Scientist: The target is a VRR-NUC domain-containing protein from Bacillota, possibly just one domain of it: MRERDVEQYLKKQIKDRGGKSWKWTSPGVRGVPDQILTLPNGLVVFVEVKEENGRLRPDQQRVLDVLDALNQDTYVVYGKEGVDNLICDLEAWGMFDNGAR

The starting nanobody, numbered sequentially along its chain, is: QVQLVESGGGLVQAGGSLRLSCAASGITDSFSHTGWYRQAPGKERELVAGIYSRGSNMYYADSVKGRFTISRDNAKNTVYLQMNSLKPEDTAVYYCAAREGRSSNGYYWGQGTQVTVSS

Predicted starting complex, target first:
Amino acid sequence: MRERDVEQYLKKQIKDRGGKSWKWTSPGVRGVPDQILTLPNGLVVFVEVKEENGRLRPDQQRVLDVLDALNQDTYVVYGKEGVDNLICDLEAWGMFDNGAR
Amino acid sequence: QVQLVESGGGLVQAGGSLRLSCAASGITDSFSHTGWYRQAPGKERELVAGIYSRGSNMYYADSVKGRFTISRDNAKNTVYLQMNSLKPEDTAVYYCAAREGRSSNGYYWGQGTQVTVSS
């Protein structure tokens, strides 16, 4: 599954559960995560999407480290299985629950 | 290896209070999510309270809002659940959980601590 296909799969899985996945571009800053998730519980999650055998670039690692230091929720997912695991994790942590605020 | 160890459970009368502690060891300063789940006999495990975004956002189940308070002491690598105005319905095994790193399957569970609330 190519990275673009993984990205589209993520978008559908989030949309089906009441969230929205937004493609993030940041002129002048390389390595921002691919997607910003806005979830029904009111939280925002940043997701770097990779195909199954992909790797983080050093600039991607640095941006994720900055987001972590600013107390943001970050994930890196690899392939379709990575998306499935993310969805299970978000469900387990109540992220799709409107009452979770 | 990361390990979570719960303590502070026990027997208490309805209306009483308990404070649960979850001590973490190993590589612990990167926890993005920490929380408390509970499981009563014959019931599914449920999320009771959570801390997200390294402490910036919190969740409480409707059944415990106003009675339970989750907090985190990063210097001690410890997560607390202050449980006030306890009810018999709060009787369960309470589990600590934490998410480390950026992986969607990189989380850990404690062994659980029993809380029993007598009427």
């Amino acid at each position: 599954m190519r990275e673009r296909d993984v990205e589209q799969y993520l978008k559908k899985q989030i949309k089906d559960r009441g969230g929205k996945s937004w493609k993030w571009t940041s002129p002048g800053v390389r390595g921002v995560p691919d997607q910003i998730l806005t979830l029904p519980n009111g939280l925002v999650v940043f997701v770097e999407v990779k195909e199954e055998n992909g790797r983080l670039r050093p600039d991607q690692q640095r941006v994720l480290d900055v987001l972590d230091a600013l107390n943001q929720d970050t994930y890196v997912v690899y392939g379709k299985e990575g998306v499935d695991n993310l969805i299970c994790d978000l469900e387990a942590w109540g992220m799709f629950d409107n009452g979770a605020r | 290896q990361v390990q979570l160890v719960e303590s502070g459970g026990g027997l208490v009368q309805a209306g009483g209070s308990l404070r649960l502690s979850c001590a973490a060891s190993g590589i612990t300063d990167s926890f993005s999510h920490t929380g408390w789940y509970r499981q009563a006999p014959g019931k599914e495990r449920e999320l009771v309270a959570g801390i997200y975004s390294r402490g910036s956002n919190m969740y409480y189940a409707d059944s415990v809002k106003g009675r339970f308070t989750i907090s985190r002491d990063n210097a001690k690598n410890t997560v607390y659940l202050q449980m006030n105005s306890l009810k018999p319905e709060d009787t369960a095994v309470y589990y600590c959980a934490a998410r480390e790193g950026r992986s969607s399957n990189g989380y850990y569970w404690g062994q659980g601590t029993q809380v029993t609330v007598s009427s």

All structures and binding changes here are computed predictions, not lab measurements.

Round one makes G55→S and N57→Y in the binder's CDR2. G55 has no steady target contact, and N57 rests against the target's L43. How should this variant rank against the start?

Colleague: Above it in predicted binding, so it becomes the parent. S55 makes no steady contact, and Y57 still lies on L43. The binder's Y59 gains contact with target W93 and G94, though Y37 and Y52 lose hydrogen bonds to the target backbone. An aromatic ring may cover the leucine better, but neither mutation is tested alone.

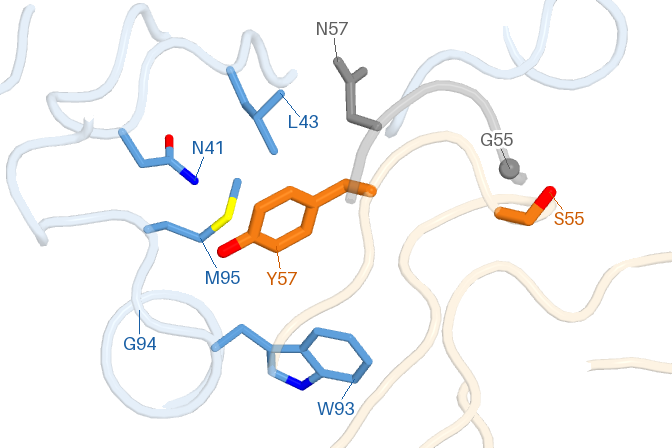
G55→S and N57→Y near target L43, W93 and M95, with old side chains gray, new ones orange and target residues blue. Throughout, dashed lines are the polar contacts of just the one model drawn; a bond that most other predictions lack is treated as absent in the text.

Scientist: The binder's Y52, also in CDR2, hydrogen-bonds to target D73 and packs against it, W93 and M95. If we make Y52→L, do we lose affinity?

Colleague: No, we are predicted to gain it, and this is the new parent. L52 gives up D73 but keeps W93 and M95. A compact hydrophobic side chain probably suits that greasy pair, and the hydrogen bond seems dispensable.

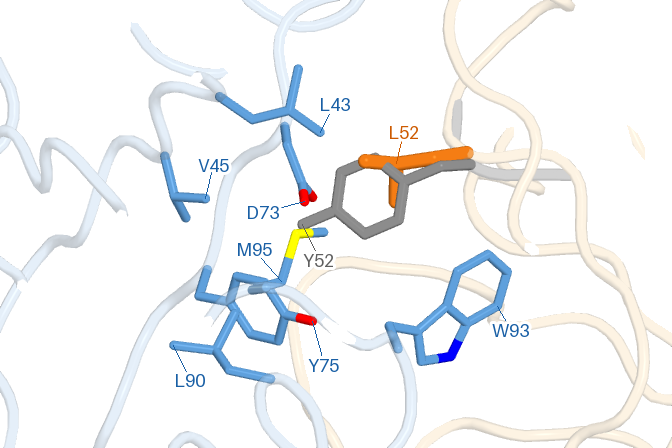
Y52→L with target D73, W93 and M95.

Scientist: R54 in CDR2 only grazes the target's D68 and N71. Would R54→N bind more weakly than the parent, or more strongly?

Colleague: Probably neither; the predictions are roughly equal, so the parent stays. N54 settles against N71. This position seems peripheral, with little need for a positive charge.

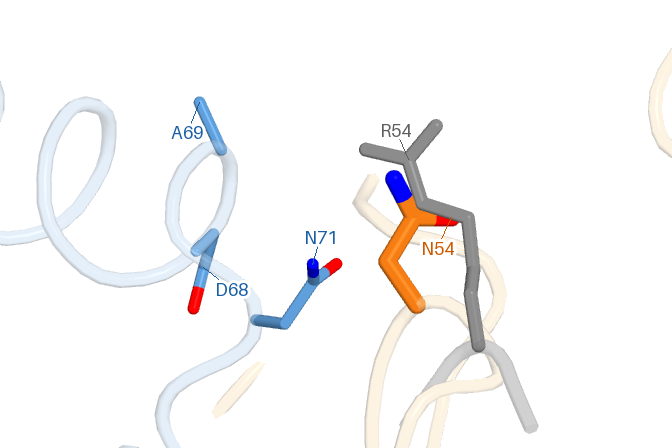
R54→N with target D68, A69 and N71.

Scientist: I51 in CDR2 brushes target W93, and N105 in CDR3 brushes target N85. Is making I51→D with N105→H likely to harm binding?

Colleague: Yes, the predicted harm is large, and both are dropped. The variant has no reliable pose from which to read contacts. Isoleucine here usually faces the nanobody's core, where a charge could disturb the fold, but the histidine could also be responsible.

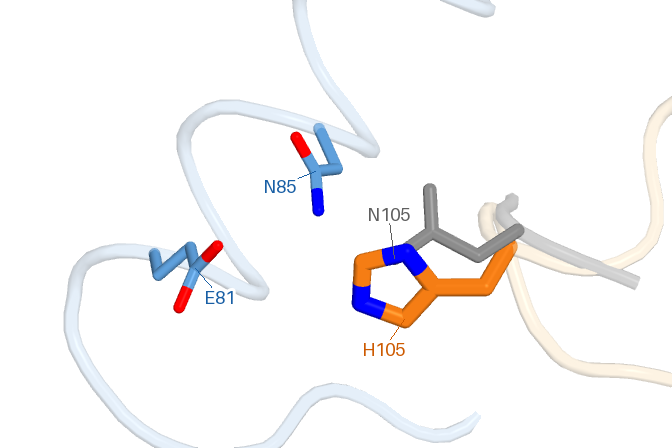
N105→H, one of the paired mutations, with target E81 and N85.

Scientist: The binder's Y59, in CDR2, lies against target W93 and G94. How does binding shift, if at all, with Y59→L?

Colleague: It shifts downward in the prediction, so tyrosine stays. L59 keeps W93 but loses G94, and new contacts from the binder's S53 don't compensate. The flat ring probably covers this target loop better than leucine can.

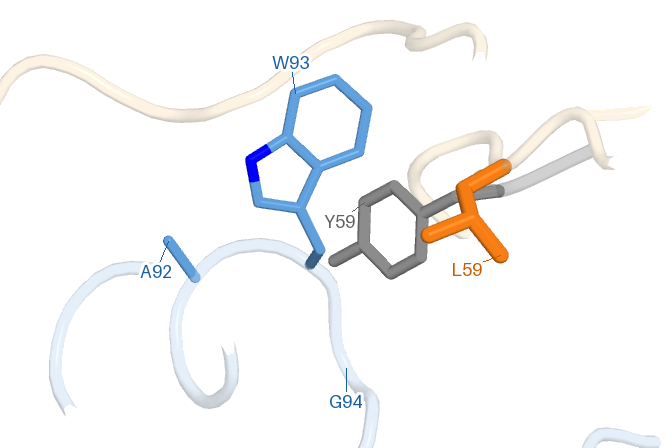
Y59→L with target A92, W93 and G94.

Scientist: S104 in CDR3 touches the target's Y75, N85 and D89, and hydrogen-bonds to the N85 backbone. What does S104→P do to affinity?

Colleague: Predicted affinity increases, giving a new parent. P104 loses the hydrogen bond and D89, but packs on Y75, V77, N85 and L86, while the binder's N105 closes on N85. Proline's nonpolar ring likely suits this largely hydrophobic spot between target strand and helix, and it may stiffen CDR3.

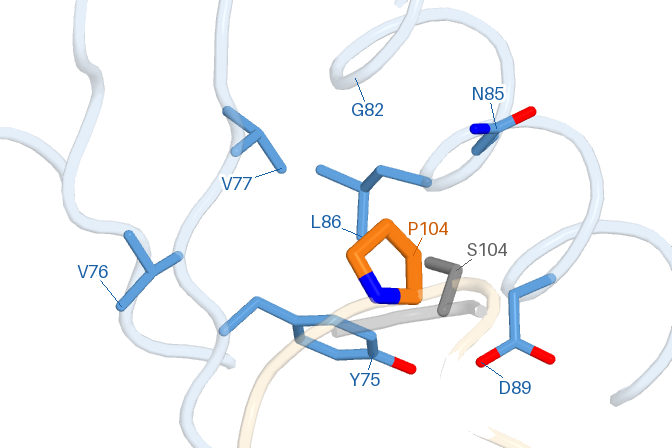
S104→P with target Y75, V77, N85 and L86.

Scientist: Next come T34→M in CDR1 and G101→N in CDR3. T34 hardly meets target W93, and G101 has no steady contact. Where does the pair rank?

Colleague: Far below the parent in modelled binding, so neither is kept. M34 still only skims W93. N101 hydrogen-bonds to target T74 and V76, but the binder's H33 loses its bond to target D73, and R99 its bonds to T74 and Y75. The new bonds may displace better ones, though we can't separate the mutations.

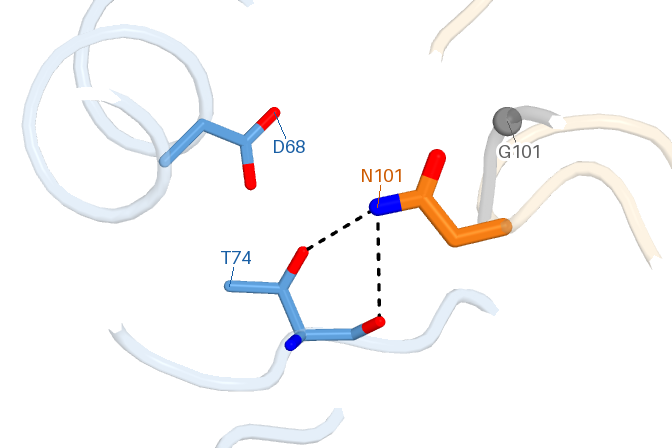
G101→N, one of the paired mutations, with target D68 and T74.

Scientist: R102 in CDR3 forms salt bridges with target D65 and D68, hydrogen-bonds to L64 and T74, and packs along L64 and T74 through V76. Its backbone also pairs with that of V76. Does R102→I cost affinity?

Colleague: Yes, predicted affinity falls sharply, and arginine stays. I102 retains the backbone pairing and much of the packing, but loses the salt bridges and side-chain hydrogen bonds. This acidic face of the target helix appears to want a long, positive partner.

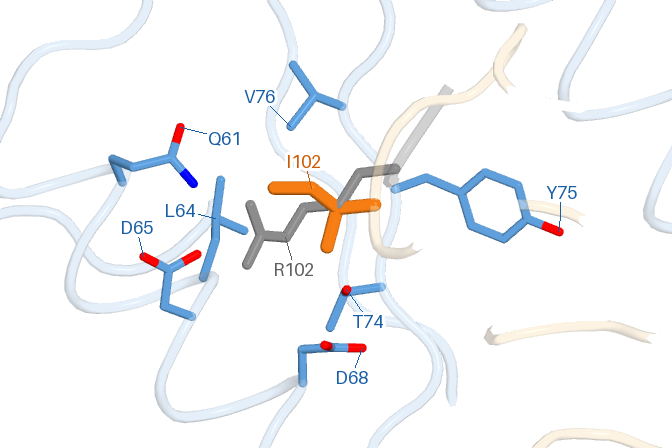
R102→I with target L64, D65, D68 and V76.

Scientist: H33 in CDR1 hydrogen-bonds to target D73 and Y75 and leans on W93. Would H33→L bind more weakly or more strongly?

Colleague: Much more weakly, the prediction says, so it is discarded. L33 keeps only W93, and the binder's R99 and Y107 also lose hydrogen bonds. Leucine can't satisfy the polar groups of D73 and Y75, which probably unsettles the surrounding network.

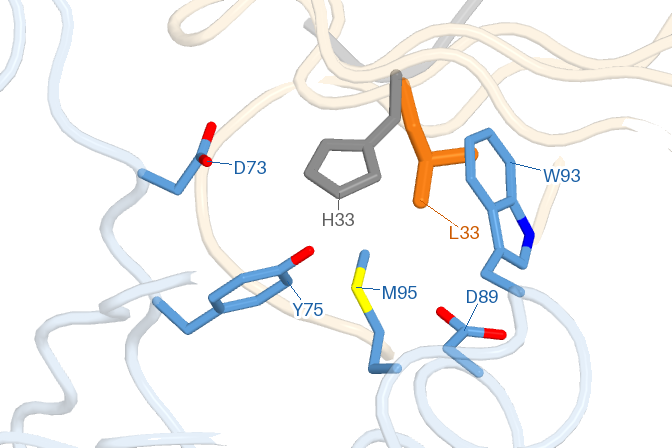
H33→L with target D73, Y75 and W93.

Scientist: The binder's T34 has only glancing contact with target W93, while L52 packs on W93 and M95. Are T34→I and L52→P together likely to be harmful?

Colleague: Yes, they are predicted to weaken binding, and the parent stands. I34 adds no contact, and P52 keeps W93 but loses M95. Proline may be too short or may distort CDR2, although the change at 34 could contribute.

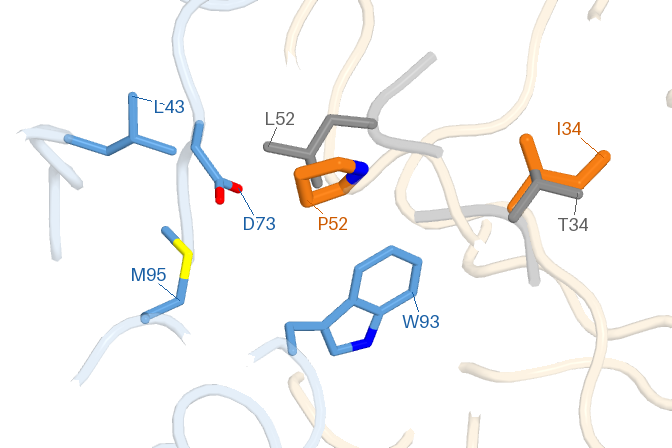
T34→I and L52→P with target D73, W93 and M95.

Scientist: Back to the binder's H33, with its bonds to target D73 and Y75 and its contact with W93. How does binding move with H33→N?

Colleague: Downward in the prediction, though less than with leucine, and histidine stays. N33 touches W93 but makes neither hydrogen bond. Polarity alone seems insufficient; the reach and geometry of the histidine ring probably matter.

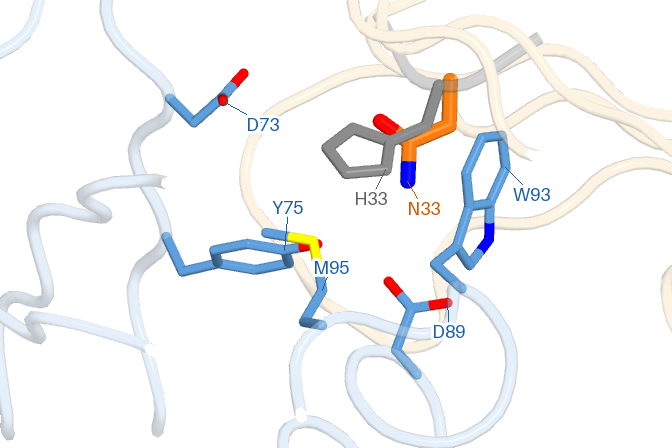
H33→N with target D73, Y75 and W93.

Scientist: D29 in CDR1 has no steady contact with the target. What is the effect of D29→S?

Colleague: There is no discernible effect on predicted affinity, so the parent is unchanged. S29 makes no steady contact either, which fits a position outside the interface.

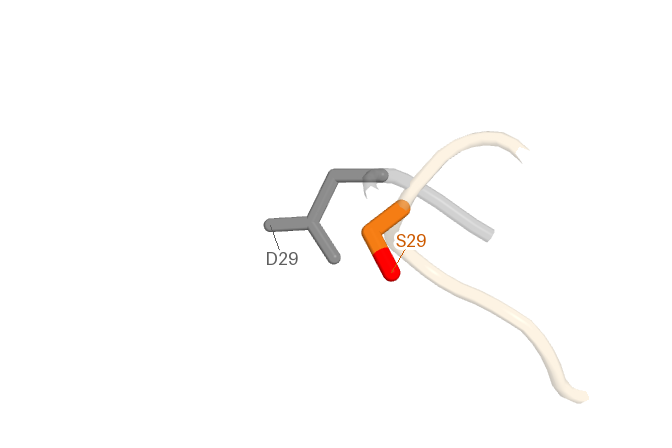
D29→S, with no target residue close enough to draw.

Scientist: G50 in CDR2 just grazes target W93. R99 in CDR3 forms a salt bridge with target D73, bonds to the T74 backbone, and both bonds to and packs on Y75. How does G50→E with R99→S rank?

Colleague: Far below the parent in predicted binding, and both are left behind. E50 presses on W93, while S99 loses all those contacts and merely brushes W93. The binder's H33 also lets go of D73, and Y59 of W93 and G94. Losing arginine and adding an acid beside the tryptophan could each hurt.

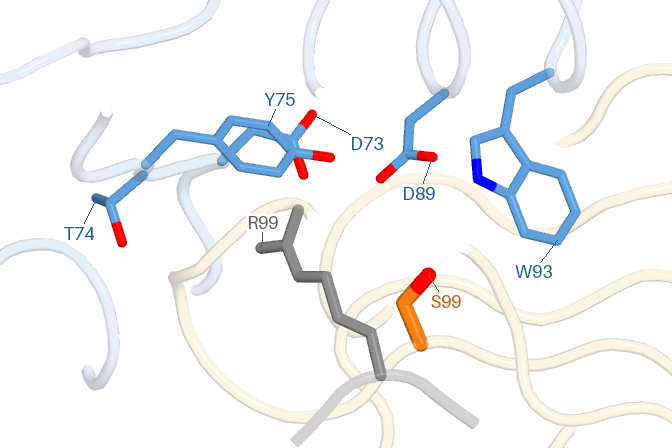
R99→S, one of the paired mutations, with target D73, T74, Y75 and W93.

Scientist: Now take H33→N with G101→N. The binder's H33 holds target D73, Y75 and W93, and G101 holds nothing steadily. Do we lose affinity?

Colleague: Yes, the predicted loss is large, so the parent remains. N33 keeps only W93, N101 bonds to target T74, and the pose shifts, with the binder's R99 losing its bonds to T74 and Y75. H33→N alone costs less, so G101→N appears to add damage. R99 loses those bonds in both N101 variants, suggesting that glycine gives CDR3 room or flexibility it needs.

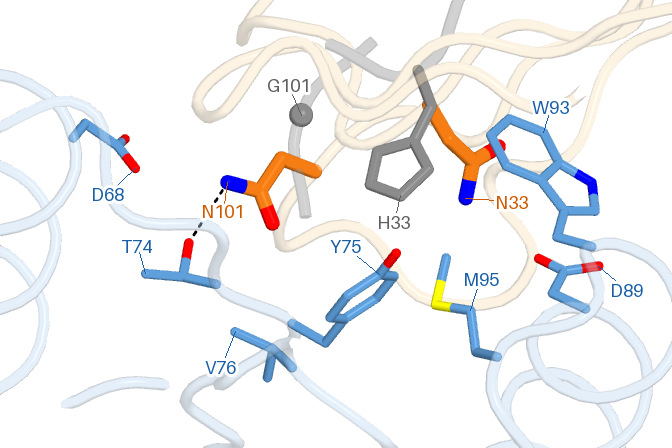
H33→N and G101→N with target T74, Y75 and W93.

Scientist: The binder's R99 engages target D73, T74 and Y75. Would R99→Y alone bind more weakly or more strongly?

Colleague: More weakly, by the prediction, and it isn't kept. Y99 packs on Y75 without the salt bridge or hydrogen bonds. The pose shifts, and the binder's H33 loses its bond to D73. Arginine's charge and hydrogen-bond donors probably help position the binder on this strand.

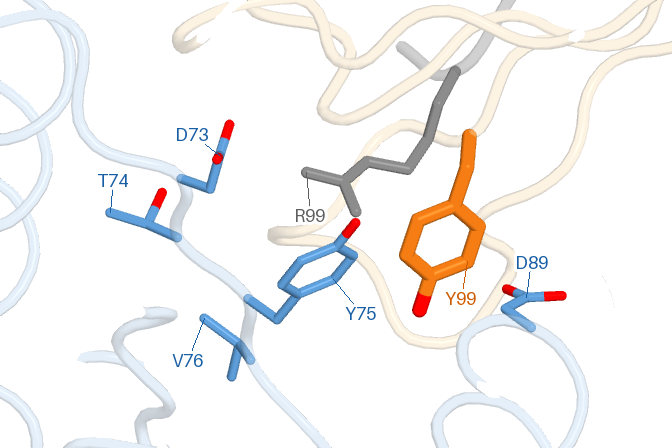
R99→Y with target D73, T74 and Y75.

Scientist: The binder's R102 bridges to target D65 and D68 and lies along L64 and T74 through V76. Is R102→K likely to be harmful?

Colleague: Yes, predicted binding weakens, so arginine stays. K102 preserves the salt bridges and the backbone pairing with V76, but loses the hydrogen bond to L64 and all contact with T74. Charge seems only part of the job, since arginine's broad tip can bond in more directions.

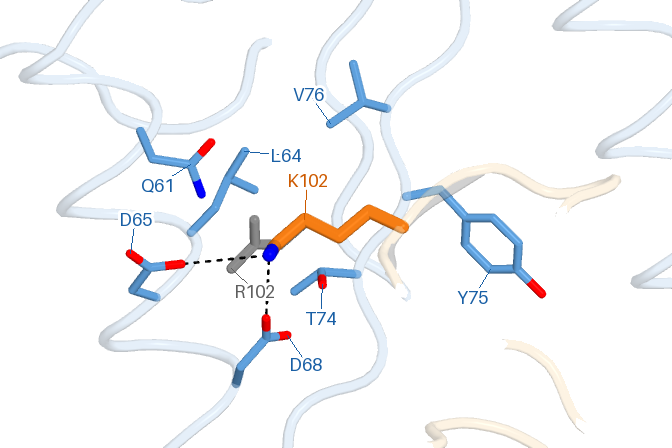
R102→K with target L64, D65, D68 and T74.

Scientist: Y107 in CDR3 hydrogen-bonds to target D89 and W93 and packs against D89. Which way, if any, does Y107→M move binding?

Colleague: Steeply downward in the prediction, and tyrosine is retained. M107 touches W93 but loses D89 and the hydrogen bonds, and the binder's H33 loses its bond to target Y75. The tyrosine hydroxyl likely secures this helix in a way methionine cannot.

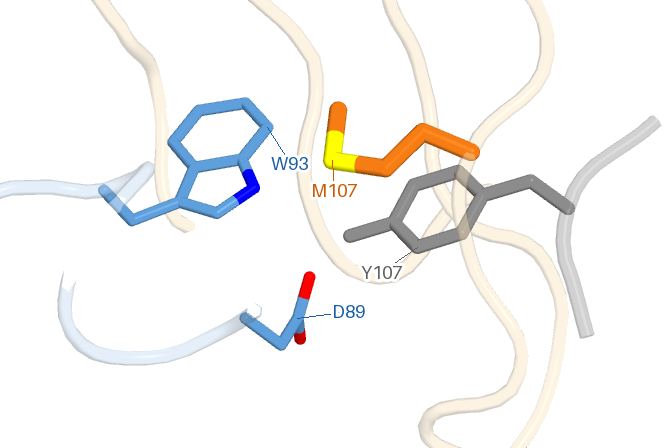
Y107→M with target D89 and W93.

Scientist: What about R102→V, replacing the binder's arginine that reaches target L64, D65, D68 and T74 through V76?

Colleague: Predicted affinity decreases, and the parent stands. V102 keeps the backbone pairing and packs on T74 through V76, but loses L64 and the salt bridges. As with the other replacements, the backbone pairing seems insufficient without arginine's side chain. The contacts don't explain why valine suffers less than isoleucine.

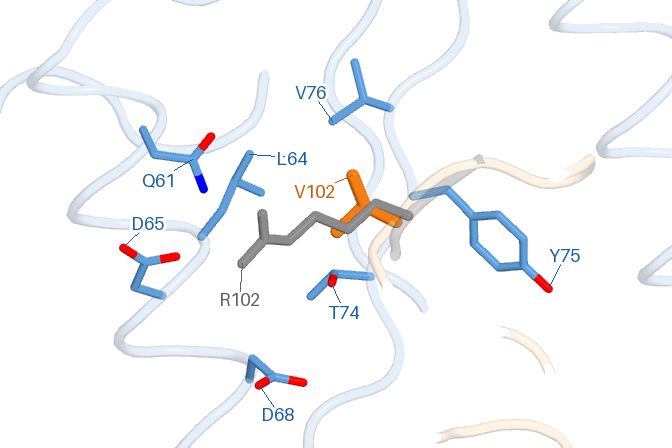
R102→V with target L64, D65, D68 and V76.

Scientist: Which design is best overall?

Colleague: The parent from round six, carrying G55→S, N57→Y, Y52→L and S104→P. It has a confidently modelled interface and is predicted to bind far better than the start: QVQLVESGGGLVQAGGSLRLSCAASGITDSFSHTGWYRQAPGKERELVAGILSRSSYMYYADSVKGRFTISRDNAKNTVYLQMNSLKPEDTAVYYCAAREGRSPNGYYWGQGTQVTVSS

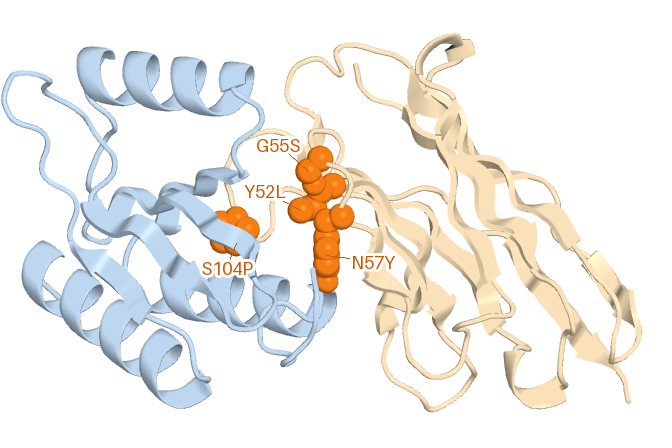
The final complex, with the target pale blue, the binder pale orange and side chains that differ from the start as orange spheres.

Scientist: So what does this target want from a binder?

Colleague: The predictions favor a precise polar network flanked by hydrophobic packing. In the network, they want the binder's H33 for target D73 and Y75, R99 for D73 through Y75, R102 for the acidic D65 and D68 and the neighboring strand, and Y107 for D89 and W93.

For packing, they favor the binder's L52 against target W93 and M95, the Y59 ring over W93 and G94, and P104 against Y75, V77 and L86. Y57 on target L43 comes with a gain too, though it shares the credit with S55. Binder positions 29 and 54 tolerate the changes tried.

The predictions argue against replacing the network's side chains with hydrophobic ones, or even with near matches such as lysine at 102 or asparagine at 33. They also favor keeping glycine at 101, and suggest caution with acids at 50 or 51 and proline at 52, though those appear only in pairs.